The target was a phosphopantetheine-binding protein from Actinomycetes, or possibly one domain of it. Its site was a largely helical surface, with a hydrophobic patch bordered by charged side chains, and the binder was a nanobody of 125 residues.

Target sequence: MALEQDDQLRALWREVLGPDADPAAGFINSGGDSFKAVLLATRVFETTGRDLDYLDVLEADGLDALRALVARTAPRG

Starting nanobody: QVQLVESGGGSVQAGGSLRLSCAASGTTSSIKMMGWFRQAPGKEREGVAALIVKYGRTYYADSVKGRFTVSLDNAKNTVYLQMNSLKPEDTALYYCAAYVYDSGYGGALELQIYWGQGTQVTVSA

In silico complex, binder last:
Amino acid sequence: MALEQDDQLRALWREVLGPDADPAAGFINSGGDSFKAVLLATRVFETTGRDLDYLDVLEADGLDALRALVARTAPRG
Amino acid sequence: QVQLVESGGGSVQAGGSLRLSCAASGTTSSIKMMGWFRQAPGKEREGVAALIVKYGRTYYADSVKGRFTVSLDNAKNTVYLQMNSLKPEDTALYYCAAYVYDSGYGGALELQIYWGQGTQVTVSA
Repeated sequence: MALEQDDQLRALWREVLGPDADPAAGFINSGGDSFKAVLLATRVFETTGRDLDYLDVLEADGLDALRALVARTAPRG
Repeated sequence: QVQLVESGGGSVQAGGSLRLSCAASGTTSSIKMMGWFRQAPGKEREGVAALIVKYGRTYYADSVKGRFTVSLDNAKNTVYLQMNSLKPEDTALYYCAAYVYDSGYGGALELQIYWGQGTQVTVSA
């Protein structure tokens, strides 16, 4: 994964969960909910073309889990 | 700066239908997503349905798939929830939510979430 994409994913995590969100904490533990997961998935699609399942985002155990989701999801255009 | 007004709640027998409306006003051009949550007494609030404004893409909780439909009238900034085949377990206070990104200081987007006061749906056996 390119360093620029990693920076983008970190920024999106903080955009949705807040600037103080701990990237090692899970999405739900950081105050995430199903609609925040939909928003994050949408923002990831807008920046990378990868269409994540929002339920996988909701259950992500941290920013590294989000990065793994992105890495294994093929771009859709 | 966004205000949401829900309407359309009420009482209905199982198997019936209701249509909820949520009209948004204020600085509505920045709304990126609108949706519905519900909260039954003694339970946590759960997301029911959402619609991404730009793409028209919809999302549903598994418990309502095939029965509920979310839609948007962009000209009126109004989101609808059509609820068919209602069950007693659908009884809850239904909240509209609007998710808005604003540019923060320094250029970063900041998420703002606006809530309505809720509309009650009661489904009798």

All structures and outcomes here were computed rather than measured, with each swap judged by how a model scored the predicted interface. Residues are numbered sequentially along each chain, not by an antibody scheme.

At the start, binder Met33, Phe37, Ala50, Ile52, Tyr59 and Tyr99 covered the patch formed by target Phe35, Val38, Leu39 and Thr42. Binder Tyr101, Leu109 and Leu111 in CDR3 extended the interface toward target Glu15, Lys36 and Arg43. In CDR2, binder Tyr55 lay against target Glu46, and binder Arg57 formed a salt bridge with target Asp51. This nanobody served as the current lead, the design on which swaps were made and against which they were judged.

The first design carried Leu111Asn in CDR3 and was inferior by the score. The leucine had rested against target Lys36 and Leu39, whereas the variant could not be placed reliably on the target. A polar amide was probably a poor substitute against the hydrocarbon parts of those side chains.

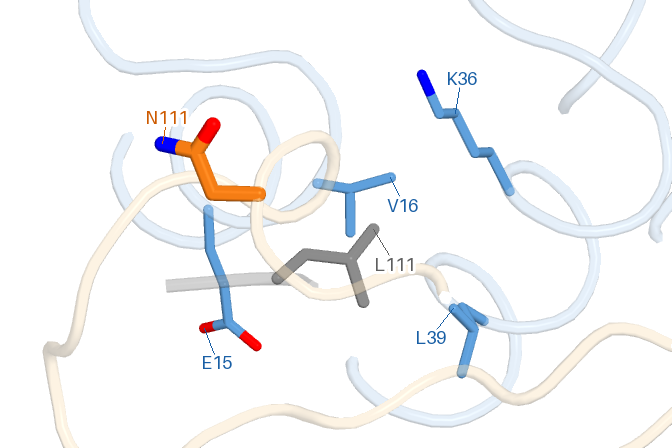
Leu111Asn is laid onto the earlier design's pose, with the old side chain gray, the new one orange, and target Glu15, Val16, Lys36 and Leu39 blue. Each close-up shows one of several predicted models, with close polar atoms joined by dashes; the text follows the consensus of the predictions, so the two can differ.

Met33Ile, in CDR1, scored about level with the current lead and was not kept. Isoleucine, also flexible enough to fit and similarly hydrophobic, met the same target Phe35, Val38 and Leu39 as methionine. Elsewhere, binder Tyr101 lost its contact with target Arg43, and binder Leu109 its contact with target Glu15.

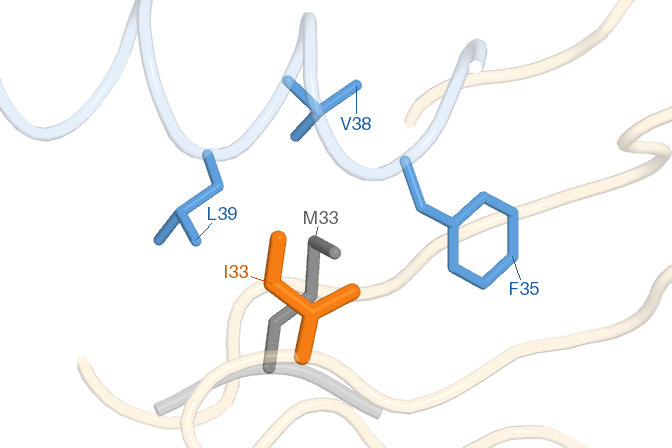
Met33Ile is shown with target Phe35, Val38 and Leu39.

Pairing Met33Tyr with Tyr99Phe was predicted to weaken binding. Both original residues had touched target Phe35 and Leu39, with the methionine also reaching Val38. The variant had no dependable binding geometry, and this design alone could not apportion the loss between the swaps.

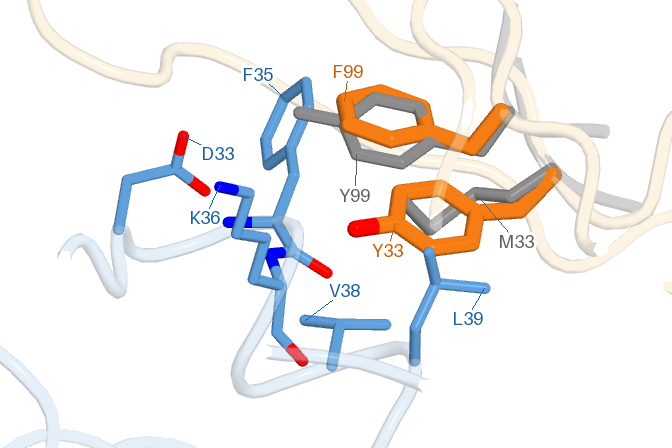
Met33Tyr and Tyr99Phe are overlaid on the earlier pose, beside target Asp33, Phe35, Lys36, Val38 and Leu39.

The CDR3 swap Leu109Tyr left the score essentially unchanged and was set aside. Leucine had leaned on target Glu15, which tyrosine only grazed. A new salt bridge from binder Lys54 to target Glu46 and a hydrogen bond from binder Tyr101 to target Glu15 brought no net benefit.

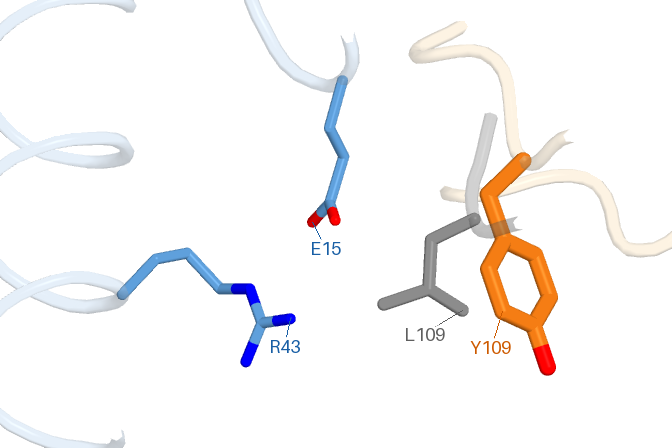
Leu109Tyr appears with target Glu15 and Arg43.

With Met33Trp, the design was inferior by the score. Methionine's fit against target Phe35, Val38 and Leu39 gave way to an uncertain placement of the nanobody, suggesting that the rigid indole was too large for this space.

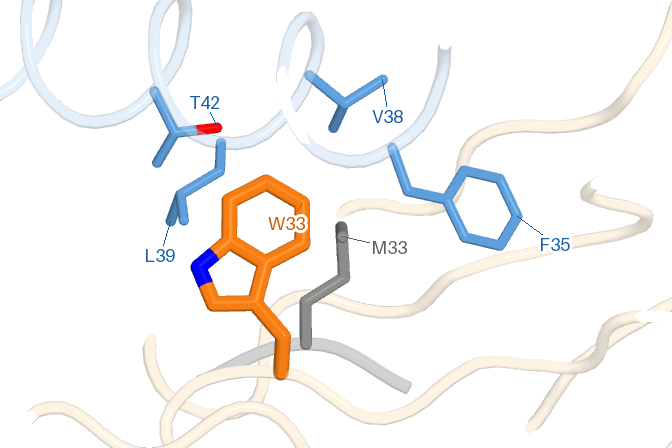
Met33Trp is shown beside target Phe35, Val38, Leu39 and Thr42.

Met33Tyr on its own was predicted to weaken binding. As with tryptophan, no convincing pose emerged, consistent with an aromatic ring crowding the hydrophobic patch. This swap could therefore account for the earlier paired loss, leaving the effect of Tyr99Phe unknown.

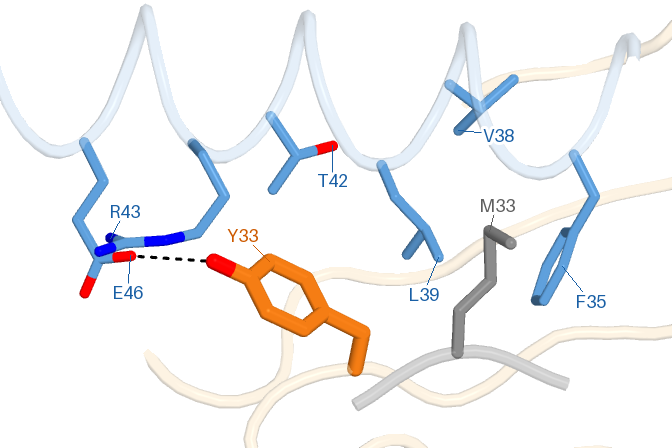
Met33Tyr is drawn with target Phe35, Val38, Leu39, Thr42, Arg43 and Glu46.

In CDR2, Tyr55Thr made little difference to the score, and the current lead stood. The tyrosine ring had lain against target Glu46, while the shorter threonine found no consistent partner. That peripheral contact appeared to be dispensable.

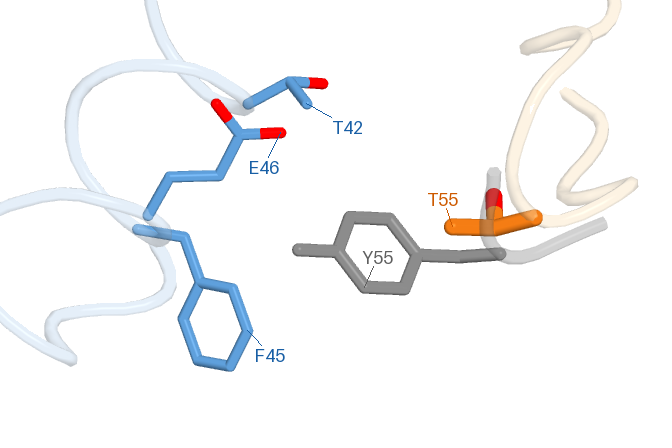
Tyr55Thr appears beside target Thr42, Phe45 and Glu46.

Tyr99Asn gave a design that was inferior by the score. This CDR3 tyrosine had covered target Phe35 and Leu39, and without it the model could not settle on a pose. A small polar residue presumably could not replace the ring's broad surface.

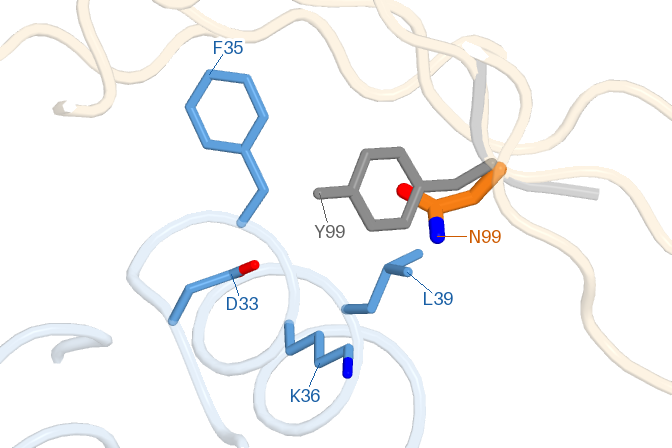
Tyr99Asn is superimposed on the earlier pose, with target Asp33, Phe35, Lys36 and Leu39.

The CDR1 swap Gly35Asn was predicted to weaken binding. The binder's glycine had only brushed the target's Phe35, yet its replacement left the complex poorly defined. Having no side chain, glycine may have provided room for the target's ring.

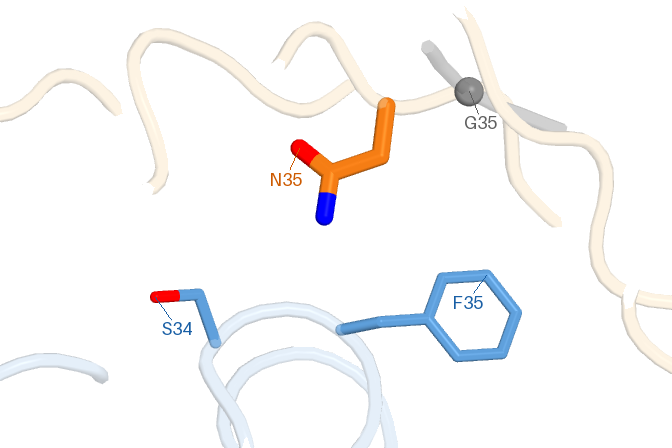
Binder Gly35Asn is shown with target Ser34 and Phe35.

Lys32Arg, also in CDR1, was superior by the score and became the current lead. Lysine had made no lasting target contact, while arginine came close to target Arg43, a pairing of like charges that did not explain the gain. A backbone-to-backbone hydrogen bond also appeared between binder Leu111 and target Glu15, so the benefit may have been indirect.

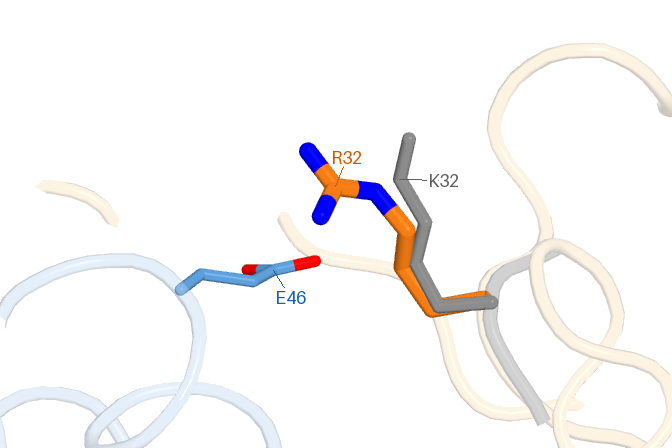
Lys32Arg is drawn with target Glu46.

On that background, Tyr101Leu in CDR3 was predicted to strengthen binding greatly, and it was carried forward. Leucine lay against target Glu15 and Arg43 just as tyrosine had, while binder Tyr99 eased away from target Leu39. A compact aliphatic side chain may have fitted better along the carbon stems of the two charged residues, but the contacts alone did not explain so large a gain.

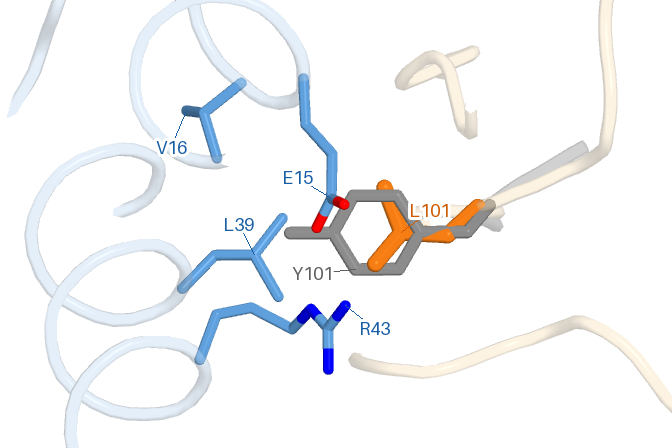
Tyr101Leu appears among target Glu15, Val16, Leu39 and Arg43.

The next design combined Met34Phe in CDR1 with Gly104Leu in CDR3 and was superior by the score, so both swaps entered the current lead. Neither position engaged the target consistently, before or after. Changes in the nanobody's internal packing or loop shape were possible explanations, and neither swap could be credited separately.

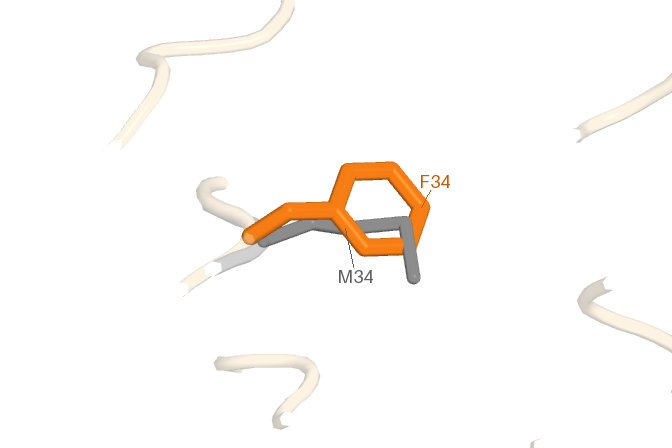
Met34Phe is shown with no target residue near enough to be drawn.

Tyr55Ser was on a par with the current lead and was not adopted. By now the tyrosine touched target Thr42 and Glu46 and formed a hydrogen bond to the latter, all of which serine gave up. Meanwhile, binder Met33 gained contact with target Leu39, and binder Glu110 with target Pro19. As with threonine, losing the ring carried no clear cost.

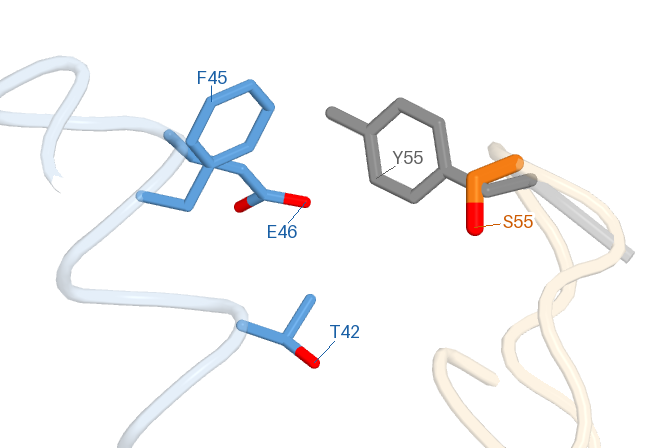
Tyr55Ser is drawn beside target Thr42, Phe45 and Glu46.

Together, Arg32Glu and Ala50Val were far inferior by the score. In the current lead, the arginine formed a salt bridge with target Glu46 while remaining near target Arg43, whereas glutamate merely skimmed target Leu39. In CDR2, valine kept alanine's contact with target Phe35 and added Val38. Binder Met33 also reached target Leu39, but binder Ile52 lost target Thr42. The broken salt bridge, crowding by valine, or both could have been responsible.

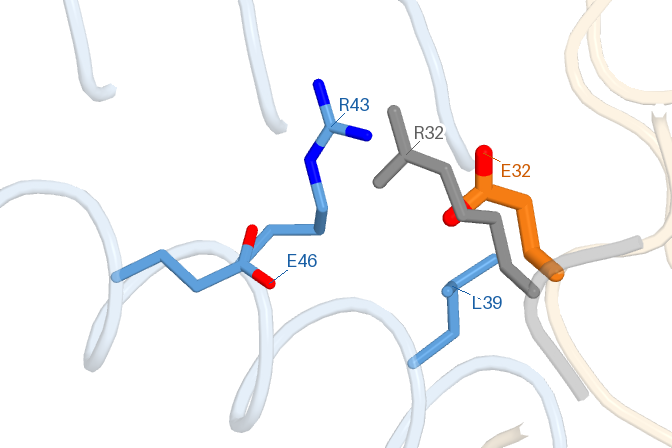
Arg32Glu is shown with target Leu39, Arg43 and Glu46.

Met33Val was predicted to weaken binding sharply. Methionine had reached target Phe35 and Val38, but valine met only Leu39. Since isoleucine had been tolerated in the starting nanobody and aromatic residues had not, the position seemed to need an aliphatic side chain with enough reach and limited bulk.

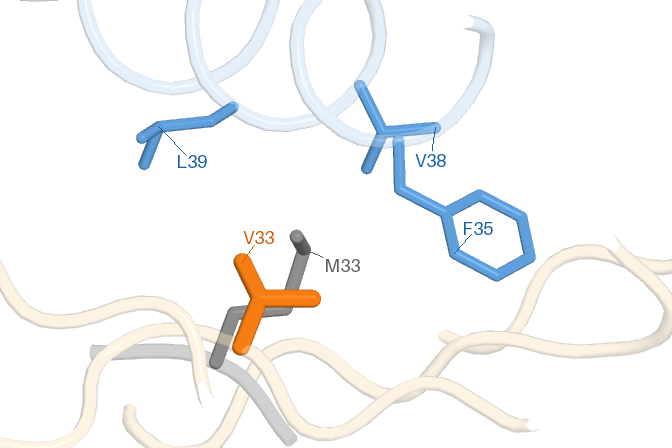
Met33Val appears with target Phe35, Val38 and Leu39.

The Tyr99Leu design was far inferior by the score. Although the tyrosine now made only glancing contact with target Phe35, Lys36 and Leu39, the leucine variant yielded no trustworthy pose. Such light contacts hardly explained the loss. Taken with the asparagine result, it suggested that the ring's shape mattered, perhaps in supporting CDR3.

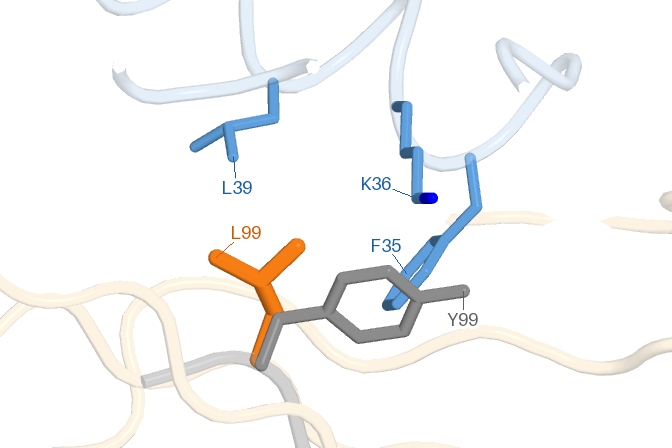
Tyr99Leu is drawn with target Phe35, Lys36 and Leu39.

Combining Met33Tyr with Lys54Asn in CDR2 was predicted to weaken binding severely. The methionine had sat against target Phe35 and Val38, and the lysine had just reached target Glu46, but the variant's position on the target was uncertain. Met33Tyr was the likelier cause, given its earlier result alone, though a contribution from Lys54Asn could not be excluded.

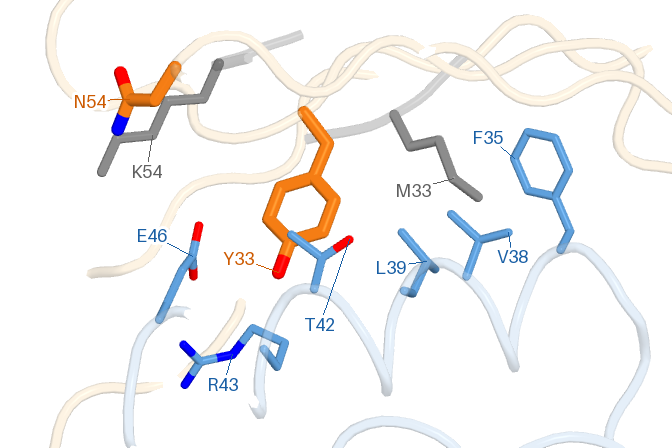
Met33Tyr and Lys54Asn are shown with target Phe35, Val38, Leu39, Thr42, Arg43 and Glu46.

Lys54Arg scored much like the current lead and was not retained. Arginine turned a marginal contact with target Glu46 into a salt bridge, and binder Glu110 settled against target Pro19. The bridge may have added little because binder Arg32 already paired with that glutamate in the current lead.

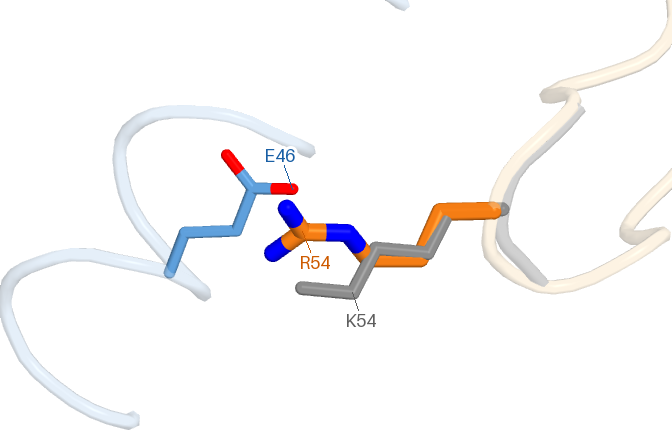
Lys54Arg appears beside target Glu46.

Glu110Gln, in CDR3, left predicted binding about the same, and the current lead remained. Glutamate had lightly touched target Glu15 and Pro19, while glutamine rested more fully on Pro19. Removing a negative charge near the target's glutamate offered no evident advantage.

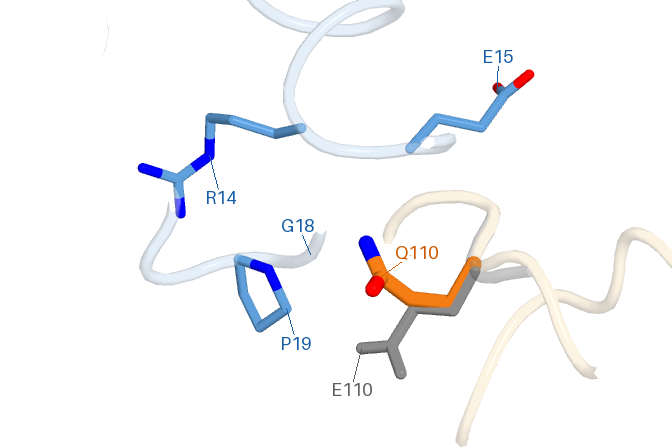
Glu110Gln is drawn with target Arg14, Glu15, Gly18 and Pro19.

The best design overall carried Lys32Arg, Met34Phe, Tyr101Leu and Gly104Leu. It was far superior to the starting nanobody by the score, and its interface was predicted with confidence.

Final nanobody: QVQLVESGGGSVQAGGSLRLSCAASGTTSSIRMFGWFRQAPGKEREGVAALIVKYGRTYYADSVKGRFTVSLDNAKNTVYLQMNSLKPEDTALYYCAAYVLDSLYGGALELQIYWGQGTQVTVSA

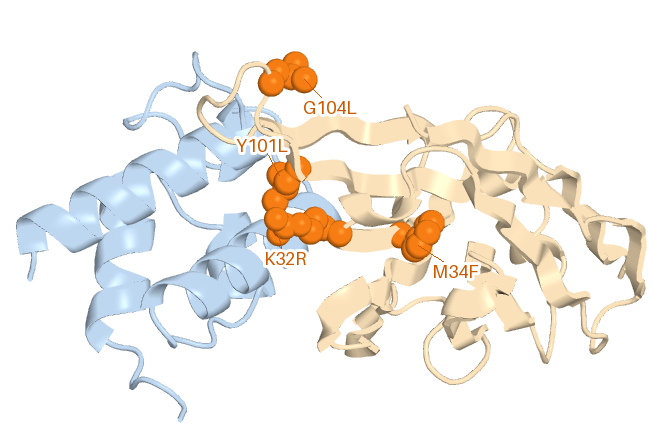
The whole final complex is shown with the target pale blue, the binder pale orange, and side chains that differ from the start as orange spheres.

For this target, the predictions favored a closely fitted hydrophobic surface over target Phe35, Val38 and Leu39, supplied by binder Met33, Phe37, Ala50, Ile52, Tyr59 and Leu111. On the binder, they favored methionine at position 33, with isoleucine a possible alternative, along with glycine at 35, tyrosine at 99 and leucine at 111. Leucine at binder position 101, lying against target Glu15, Leu39 and Arg43 in the final complex, gave the largest predicted gain. At the charged border, the best design paired binder Arg32 with target Glu46 and binder Arg57, which was never varied, with target Asp51. Binder Phe34 and Leu104 were favored as a pair despite making no steady contact with the target.

The predictions argued against an aromatic ring or a short valine at binder position 33, asparagine at 35, 99 or 111, leucine at 99, and glutamate at 32 combined with valine at 50. Binder positions 54, 55, 109 and 110 tolerated the single swaps tried but gained nothing from them, so the size and shape of side chains around the hydrophobic patch appeared to matter more than extra contacts at its edge.